# Maturing a Minibinder Against Glycerol Dehydratase

The target is glycerol dehydratase from Thermoanaerobacteraceae, an enzyme that removes water from glycerol; the chain used here may be only one domain of it.

Target sequence: MSKDEIKKPVVLIYCDTIEGTNIYLKKICEGLEEEGVPFQIQQVEKVEDSVEVLAQNASRNSNLGIGIGVLKNGDCALLQRRLPPNLPIQTLRGEKYDPNLYRNIGINAARLAKNLPLVFA

The site is mostly greasy. Target residues L83, P84, L87, P88 and I89 form one patch, with Q80 beside it. L112, P117, L118 and F120 form another, and N115 adds a polar side chain.

The binder is a 70-residue helical minibinder.

Starting design: NMTKEEYKEFLESIDFFLKNIAPVEDKKKLEKVKEAAETGDRKKVIKVVKEVIKDSSKESVEFLDRFEKQ

A model of the two together, with the target as the first chain:
């Protein structure tokens, strides 16, 4: 076995429940996959804070500094660690479900990883 | 009232914004931002950045509005 461990540079996606966020996660992941950027989804226990805090925590734990938070109500946030705390780049509120907007968050997370300008839907 | 360190971090965030969120390539516009940055005045920097990105996407303008309120 190799002694070396290589940390994977991934976008982190934190959610309160994988099953309850599936329809949003599918679209976000389509955006990331289309741009070819690796990501990891993690369910977070005891989500009592806003989706922005979830995204902030994801960005701090990502070695790319890029985090996405998704809640079962459809709230979503994209944040980059280099920005001030609590200043997400994009947010979505679940009462206005548009799958193209969730896909756009995935695209923009990938574009941040590639150091490309963002594109808004 | 900002410290020198806080102002430097503010300017780094503005630089990130102008490269990634509301990209600006016009050298005249960038010079205006640089001149405002030299004043040391956060409000003047925000005002100039708003002017140079006023034709950018709605999302970029809204981001800057939220940034201003920080």

Two of its helices face the target. On helix 1, F16 packs against Q80, L83 and L112, while N20 hydrogen-bonds to N115 and pairs backbone to backbone with L118. P23, in the loop that follows, rests on P117. On helix 4, E59 lies against F120, F63 and F67 cover the L83–I89 patch, and R66 hydrogen-bonds to the backbone of P88. Q70, at the chain's end, touches L87.

Structures and outcomes alike are computed, not measured, so whether any of these designs binds is unknown. Each variant is compared with the template, the best design so far. Try to guess each result before reading on.

## The middle of helix 1

The first mutation is F16->L, which swaps a flat aromatic ring for a smaller, branched greasy side chain where the binder meets Q80, L83 and L112. Predicted affinity is much higher, and L16 enters the template. It keeps Q80 and L83, adds R82 and gives up L112. N20 now packs on L112 and L118 and also hydrogen-bonds to the backbone of L116. The smaller side chain probably leaves N20 more room.

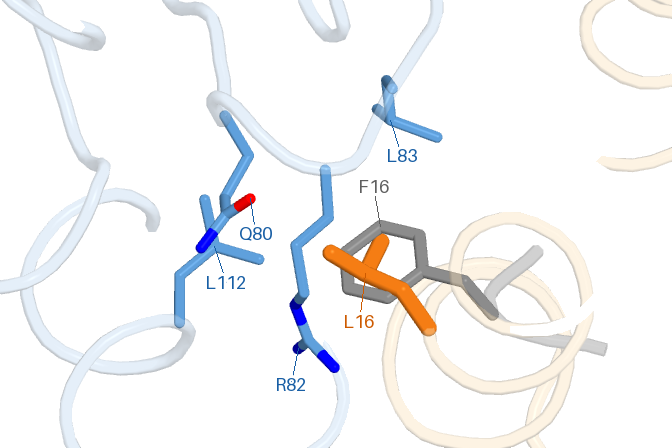
F16->L, with the old side chain in gray, the new one in orange, and target residues Q80, R82, L83 and L112 in blue. Dashes in these pictures mark polar contacts in a single prediction; the text counts only contacts that most of the models share.

N20 now hydrogen-bonds to both N115 and the backbone of L116. N20->D keeps nearly the same size but replaces a neutral amide with a negative charge. The mutation is computed to be strongly unfavorable, and the template stands. The model gives D20 no reliable placement, so its contacts can't be read. The added charge is a likely culprit, since size hardly changes.

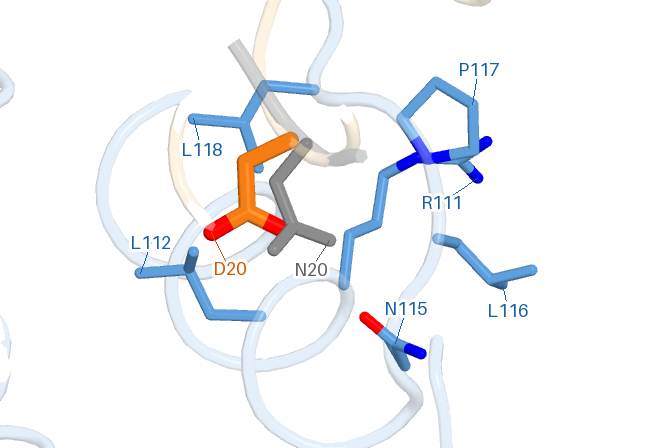
N20->D laid onto the earlier design's pose, near target residues R111, L112, N115, L116, P117 and L118.

N20->I tests the same position with a purely greasy side chain. The result is a large predicted loss, so N20 stays. Again the new side chain has no dependable position. Isoleucine can't form the side-chain hydrogen bonds that N20 makes, which probably matters beside N115.

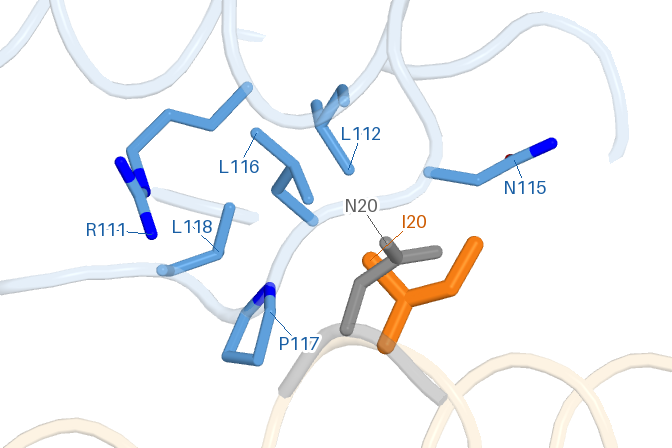
N20->I, near target residues R111, L112, N115, L116, P117 and L118.

N20->V + F63->I changes both helices. Valine is greasy and smaller than isoleucine; at position 63, an aromatic ring that packs on L83, L87 and I89 becomes a branched aliphatic chain. Predicted affinity falls far below the template's, which is kept. Neither new residue is placed with confidence. Losing N20's polar groups fits the earlier result, but the share due to F63->I is unknown.

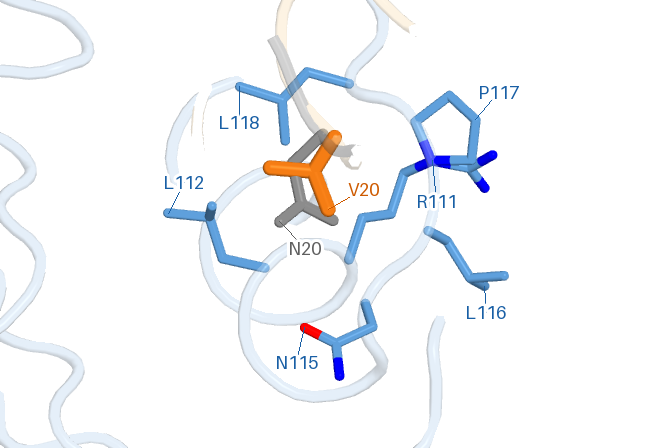
N20->V, near target residues R111, L112, N115, L116, P117 and L118.

T3->S + L16->F pairs a residue with no steady target contact with a return to the aromatic ring at position 16. The variant is predicted to bind far more weakly, and L16 is retained. F16 again packs on Q80, L83 and L112, while N20 loses its packing on L112 and L118, and Q70 leaves P84. This mirrors the first variant, suggesting that the bulkier ring crowds N20, although T3->S was changed too.

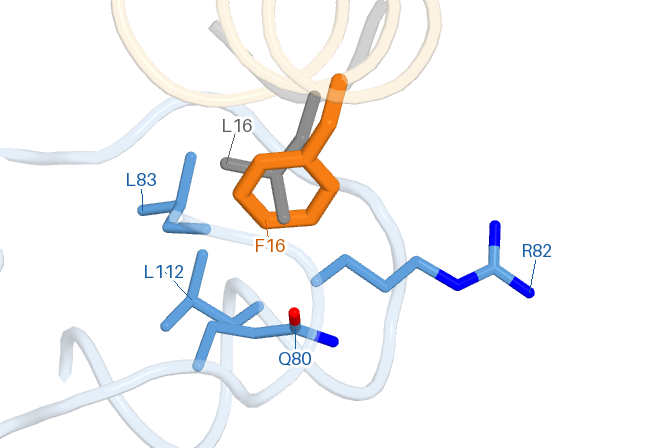
L16->F, near target residues Q80, R82, L83 and L112.

K19->Y + I21->F puts two aromatic rings on either side of N20. K19 only grazes N115 and P117, and I21 lightly touches L83, I89, L118 and F120. Together the mutations bring a steep predicted drop, and neither is kept. The model can't place either ring reliably. Added bulk may disturb the fit, but the two effects can't be separated.

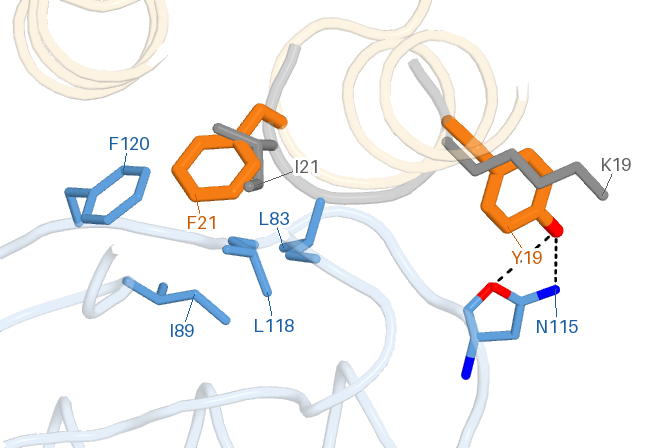
K19->Y and I21->F, near target residues L83, I89, N115, L118 and F120.

## Where helix 1 and helix 4 share the greasy patch

S13->Y + F67->Y affects both helices. S13's small side chain hydrogen-bonds to the backbone of R82, while F67 packs on P84 and L87. The pair is computed to be highly unfavorable, so the template is unchanged. No trustworthy pose emerges for either tyrosine. Tyrosine also has a hydroxyl, but on a much larger side chain that probably can't take serine's place; the effect of F67->Y remains open.

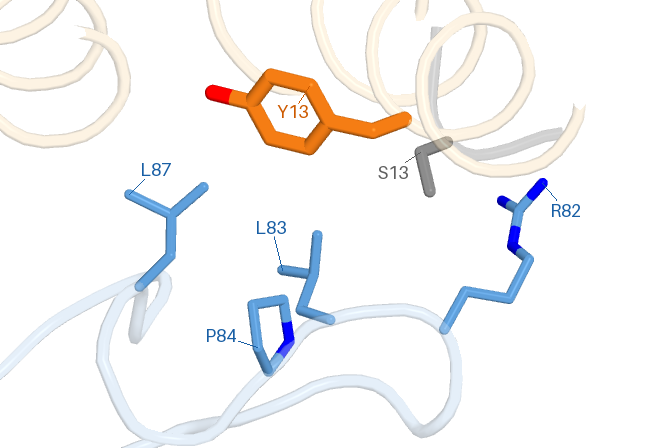
S13->Y, near target residues R82, L83, P84 and L87.

F63->N stands alone, replacing the ring against L83, L87 and I89 with a small polar amide. Predicted affinity is far lower, and F63 remains. N63 has no confident placement. A polar side chain is a poor match for three greasy neighbors, which likely explains the loss.

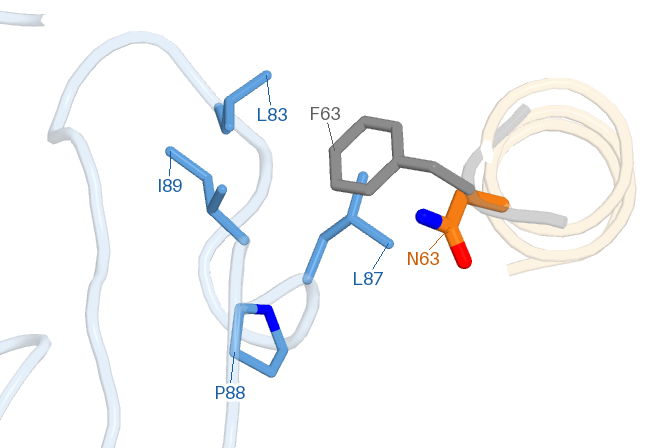
F63->N laid onto the earlier design's pose, near target residues L83, L87, P88 and I89.

N20->L + R66->N removes polar groups from one helix and shortens a side chain on the other. R66 packs on L87 and hydrogen-bonds to the backbone of P88. The outcome is another large predicted loss, and both original residues stay. Here the contacts are visible: L20 packs on N115 and L116 and keeps the backbone pairing with L118, but N20's side-chain hydrogen bonds are gone. N66 still touches L87 without bonding to P88. Those missing bonds are the likeliest cause, in unknown proportions.

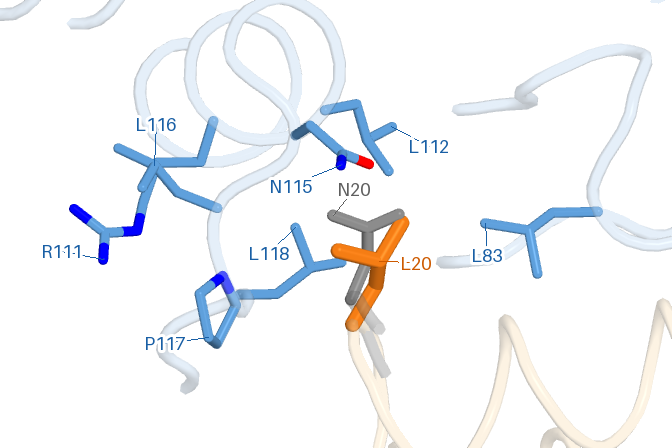
N20->L, near target residues L83, R111, L112, N115, L116, P117 and L118.

I21->L + R66->M makes a subtle change of greasy shape at position 21 and swaps a charged side chain for an uncharged one at 66. The variant ranks far below the template in predicted affinity and is dropped. Neither residue has a clear pose. Methionine can't replace R66's hydrogen bond to P88, a plausible reason, but I21->L may contribute.

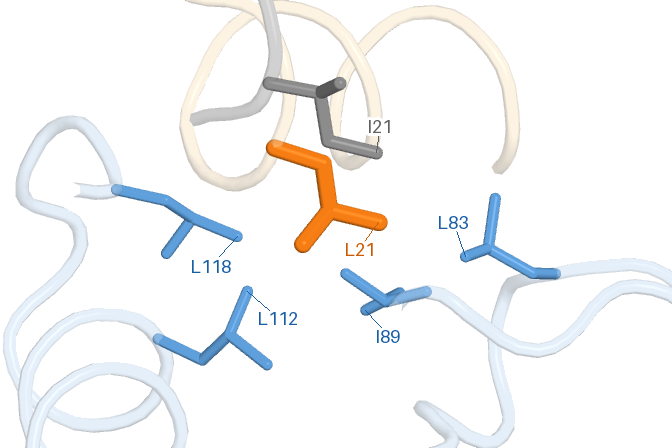
I21->L laid onto the earlier design's pose, near target residues L83, I89, L112 and L118.

## The loop after helix 1

P23->N + S60->A changes the loop residue resting on P117 and a helix 4 residue with no steady target contact. There is a clear predicted gain, and both mutations join the template. N23 still packs on P117, and A60 still touches nothing steadily. Nearby, K19 now packs on N115, while N20 no longer packs on L118. These small shifts don't fully explain the gain, and neither mutation can claim it alone.

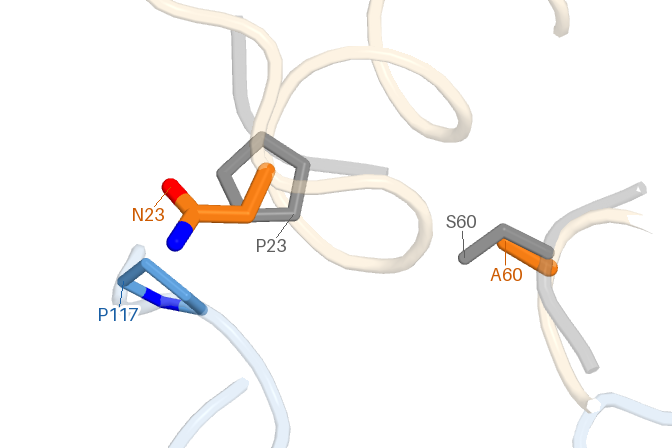
P23->N and S60->A, with target residue P117.

N23->H + E59->D exchanges the new asparagine for a larger ring and shortens the acidic side chain against F120. The pair is predicted to be far worse, so N23 and E59 stay. H23 still packs on P117 and D59 on F120. However, K19 loses N115, and I21 moves from I89 to F120. The direct contacts survive, so they don't explain the size of the drop.

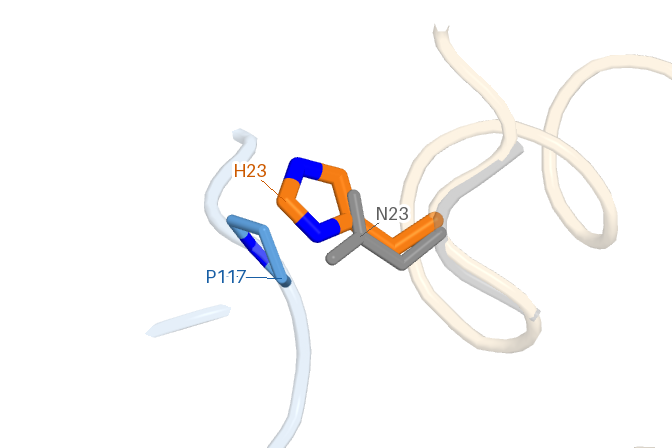
N23->H, with target residue P117.

S13->V + N20->V replaces two polar helix 1 residues with greasy ones. Computed affinity falls sharply, and the template holds. V13 packs on L83 but loses the hydrogen bond to R82's backbone. V20 packs on N115 and L118 and keeps the backbone pairing, yet loses its side-chain bonds to N115 and L116. More greasy contact apparently doesn't repay the lost hydrogen bonds, though the two positions can't be weighed separately.

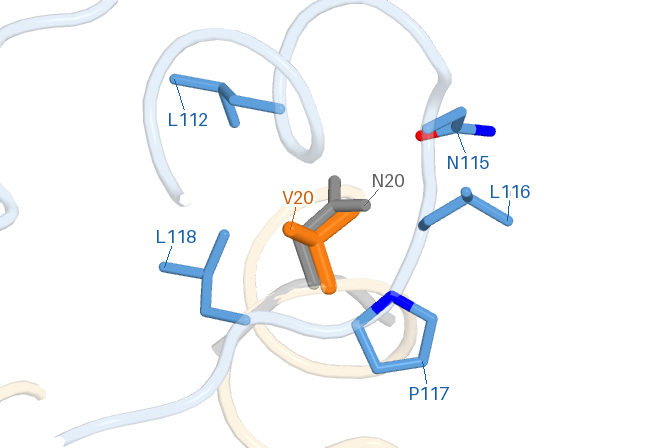
N20->V, near target residues L112, N115, L116, P117 and L118.

N20->D + F67->Q brings the negative charge back to position 20 and replaces the ring on P84 and L87 with a polar amide. This too is a severe predicted loss, leaving the template as it was. Neither side chain is placed reliably. N20->D was already unfavorable alone on an earlier template, so it probably contributes; F67->Q is not isolated.

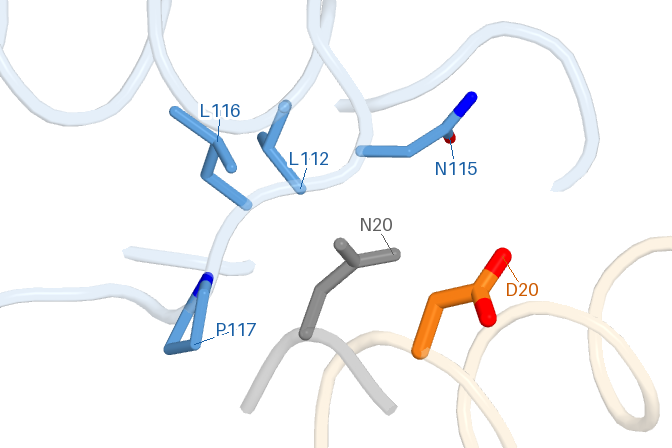
N20->D, near target residues L112, N115, L116 and P117.

## The edges of the interface

E12->D + S57->P alters the start of the helix 1 contact region and a loop near F120. E12 only brushes R82, and S57 has no steady contact. Predicted affinity is higher, and both mutations are carried forward. D12 forms a salt bridge with R82, and its backbone hydrogen-bonds to the same residue. P57 packs on F120, and S13 gains contact with L83. Opposite charges at R82 and greasy contact at F120 both suit the site, but the gain belongs to the pair.

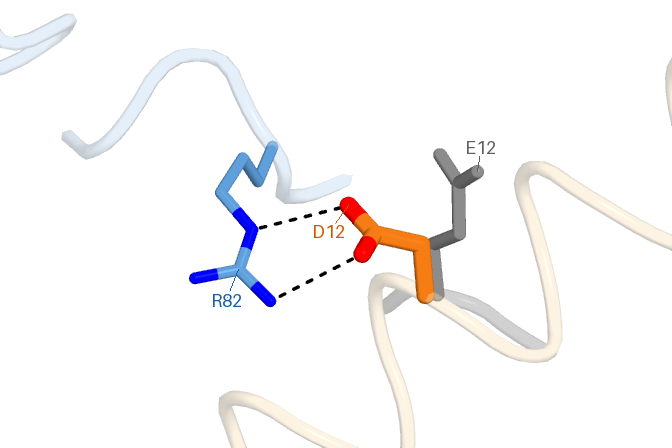
E12->D, with target residue R82.

E59->L + F63->T makes one helix 4 residue greasier and another smaller and more polar. E59 packs on F120, and F63 on L83, L87 and I89. The combination is computed to be very unfavorable, so neither mutation survives. Both new side chains lack a dependable pose. Losing the ring at 63 is a likely factor, as F63->N was harmful alone; the role of E59->L is unclear.

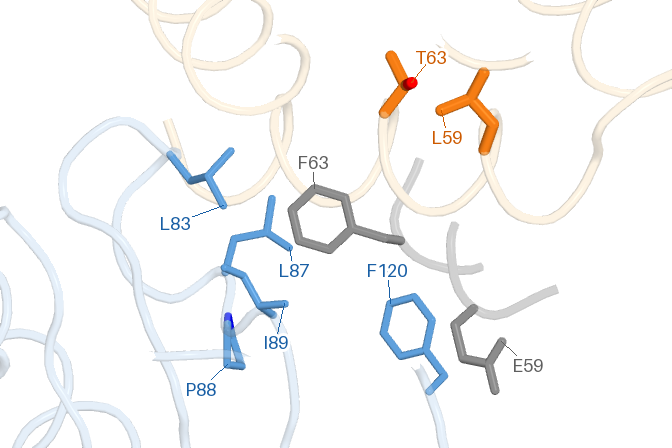
E59->L and F63->T laid onto the earlier design's pose, near target residues L83, L87, P88, I89 and F120.

N23->T + Q70->N changes the loop contact with P117 and shortens the terminal side chain that packs on P84. Predicted affinity is lower, though not drastically, and the template remains. T23 keeps P117, while N70 shifts from P84 to L87. The shorter reach at 70 may matter, but the pair leaves this unsettled.

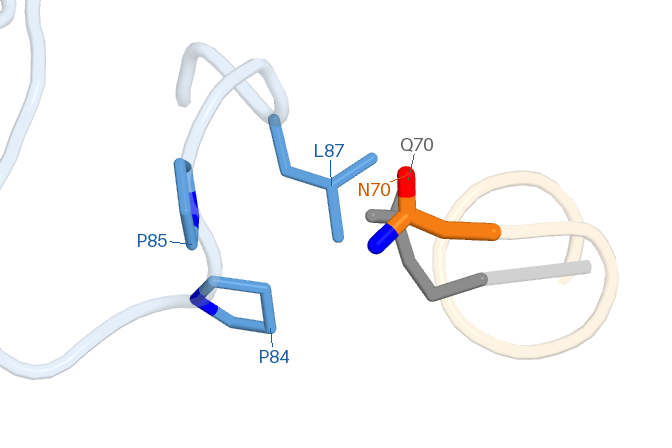
Q70->N, near target residues P84, P85 and L87.

S13->N + Q70->E enlarges the polar side chain near R82 and adds a negative charge at the chain's end. The variant suffers a major predicted loss and is set aside. N13 still packs on L83 but no longer hydrogen-bonds to R82's backbone. D12 loses its salt bridge with R82, and E70 makes only faint contact with N86 and L87. The weakened hold on R82 is a reasonable explanation, with Q70->E a possible contributor.

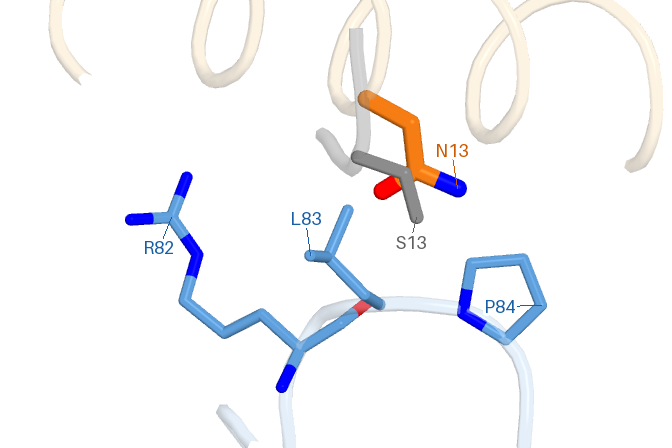
S13->N, near target residues R82, L83 and P84.

## The finished design and what the target wants

The best design is the template carrying F16->L, P23->N, S60->A, E12->D and S57->P, with a large predicted gain over the start.

Final design: NMTKEEYKEFLDSIDLFLKNIANVEDKKKLEKVKEAAETGDRKKVIKVVKEVIKDSPKEAVEFLDRFEKQ

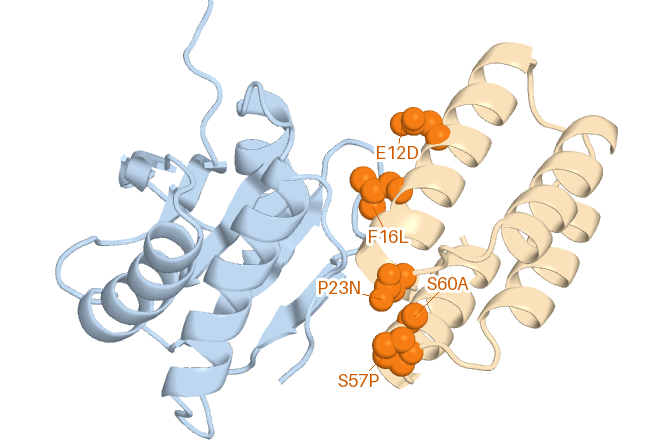
The whole final complex, with the target in pale blue, the binder in pale orange, and side chains that differ from the start as orange spheres.

The predictions favor a binder that covers the greasy patches while keeping a few precise polar contacts. Position 20 is the clearest case: asparagine bonds to N115 and L116's backbone, and D, I, V and L all fare far worse there, D and I even as single mutations. Position 16 favors leucine over phenylalanine.

Position 63 needs a greasy ring against L83, L87 and I89. Asparagine fails alone; isoleucine and threonine fail only in pairs. F67 probably plays a similar role on P84 and L87, and R66 appears useful for its bond to P88's backbone, but both were tested only in pairs.

Near R82, the predictions favor a small hydroxyl side chain at 13, where Y, V and N all appear in losing pairs, and aspartate at 12, introduced alongside proline at 57. Keeping I21, N23, E59 and Q70 is the safer choice, though no variant isolates them. Above all, avoid trading N20's hydrogen bonds for charge or grease, and avoid putting polar side chains against the L83–I89 patch.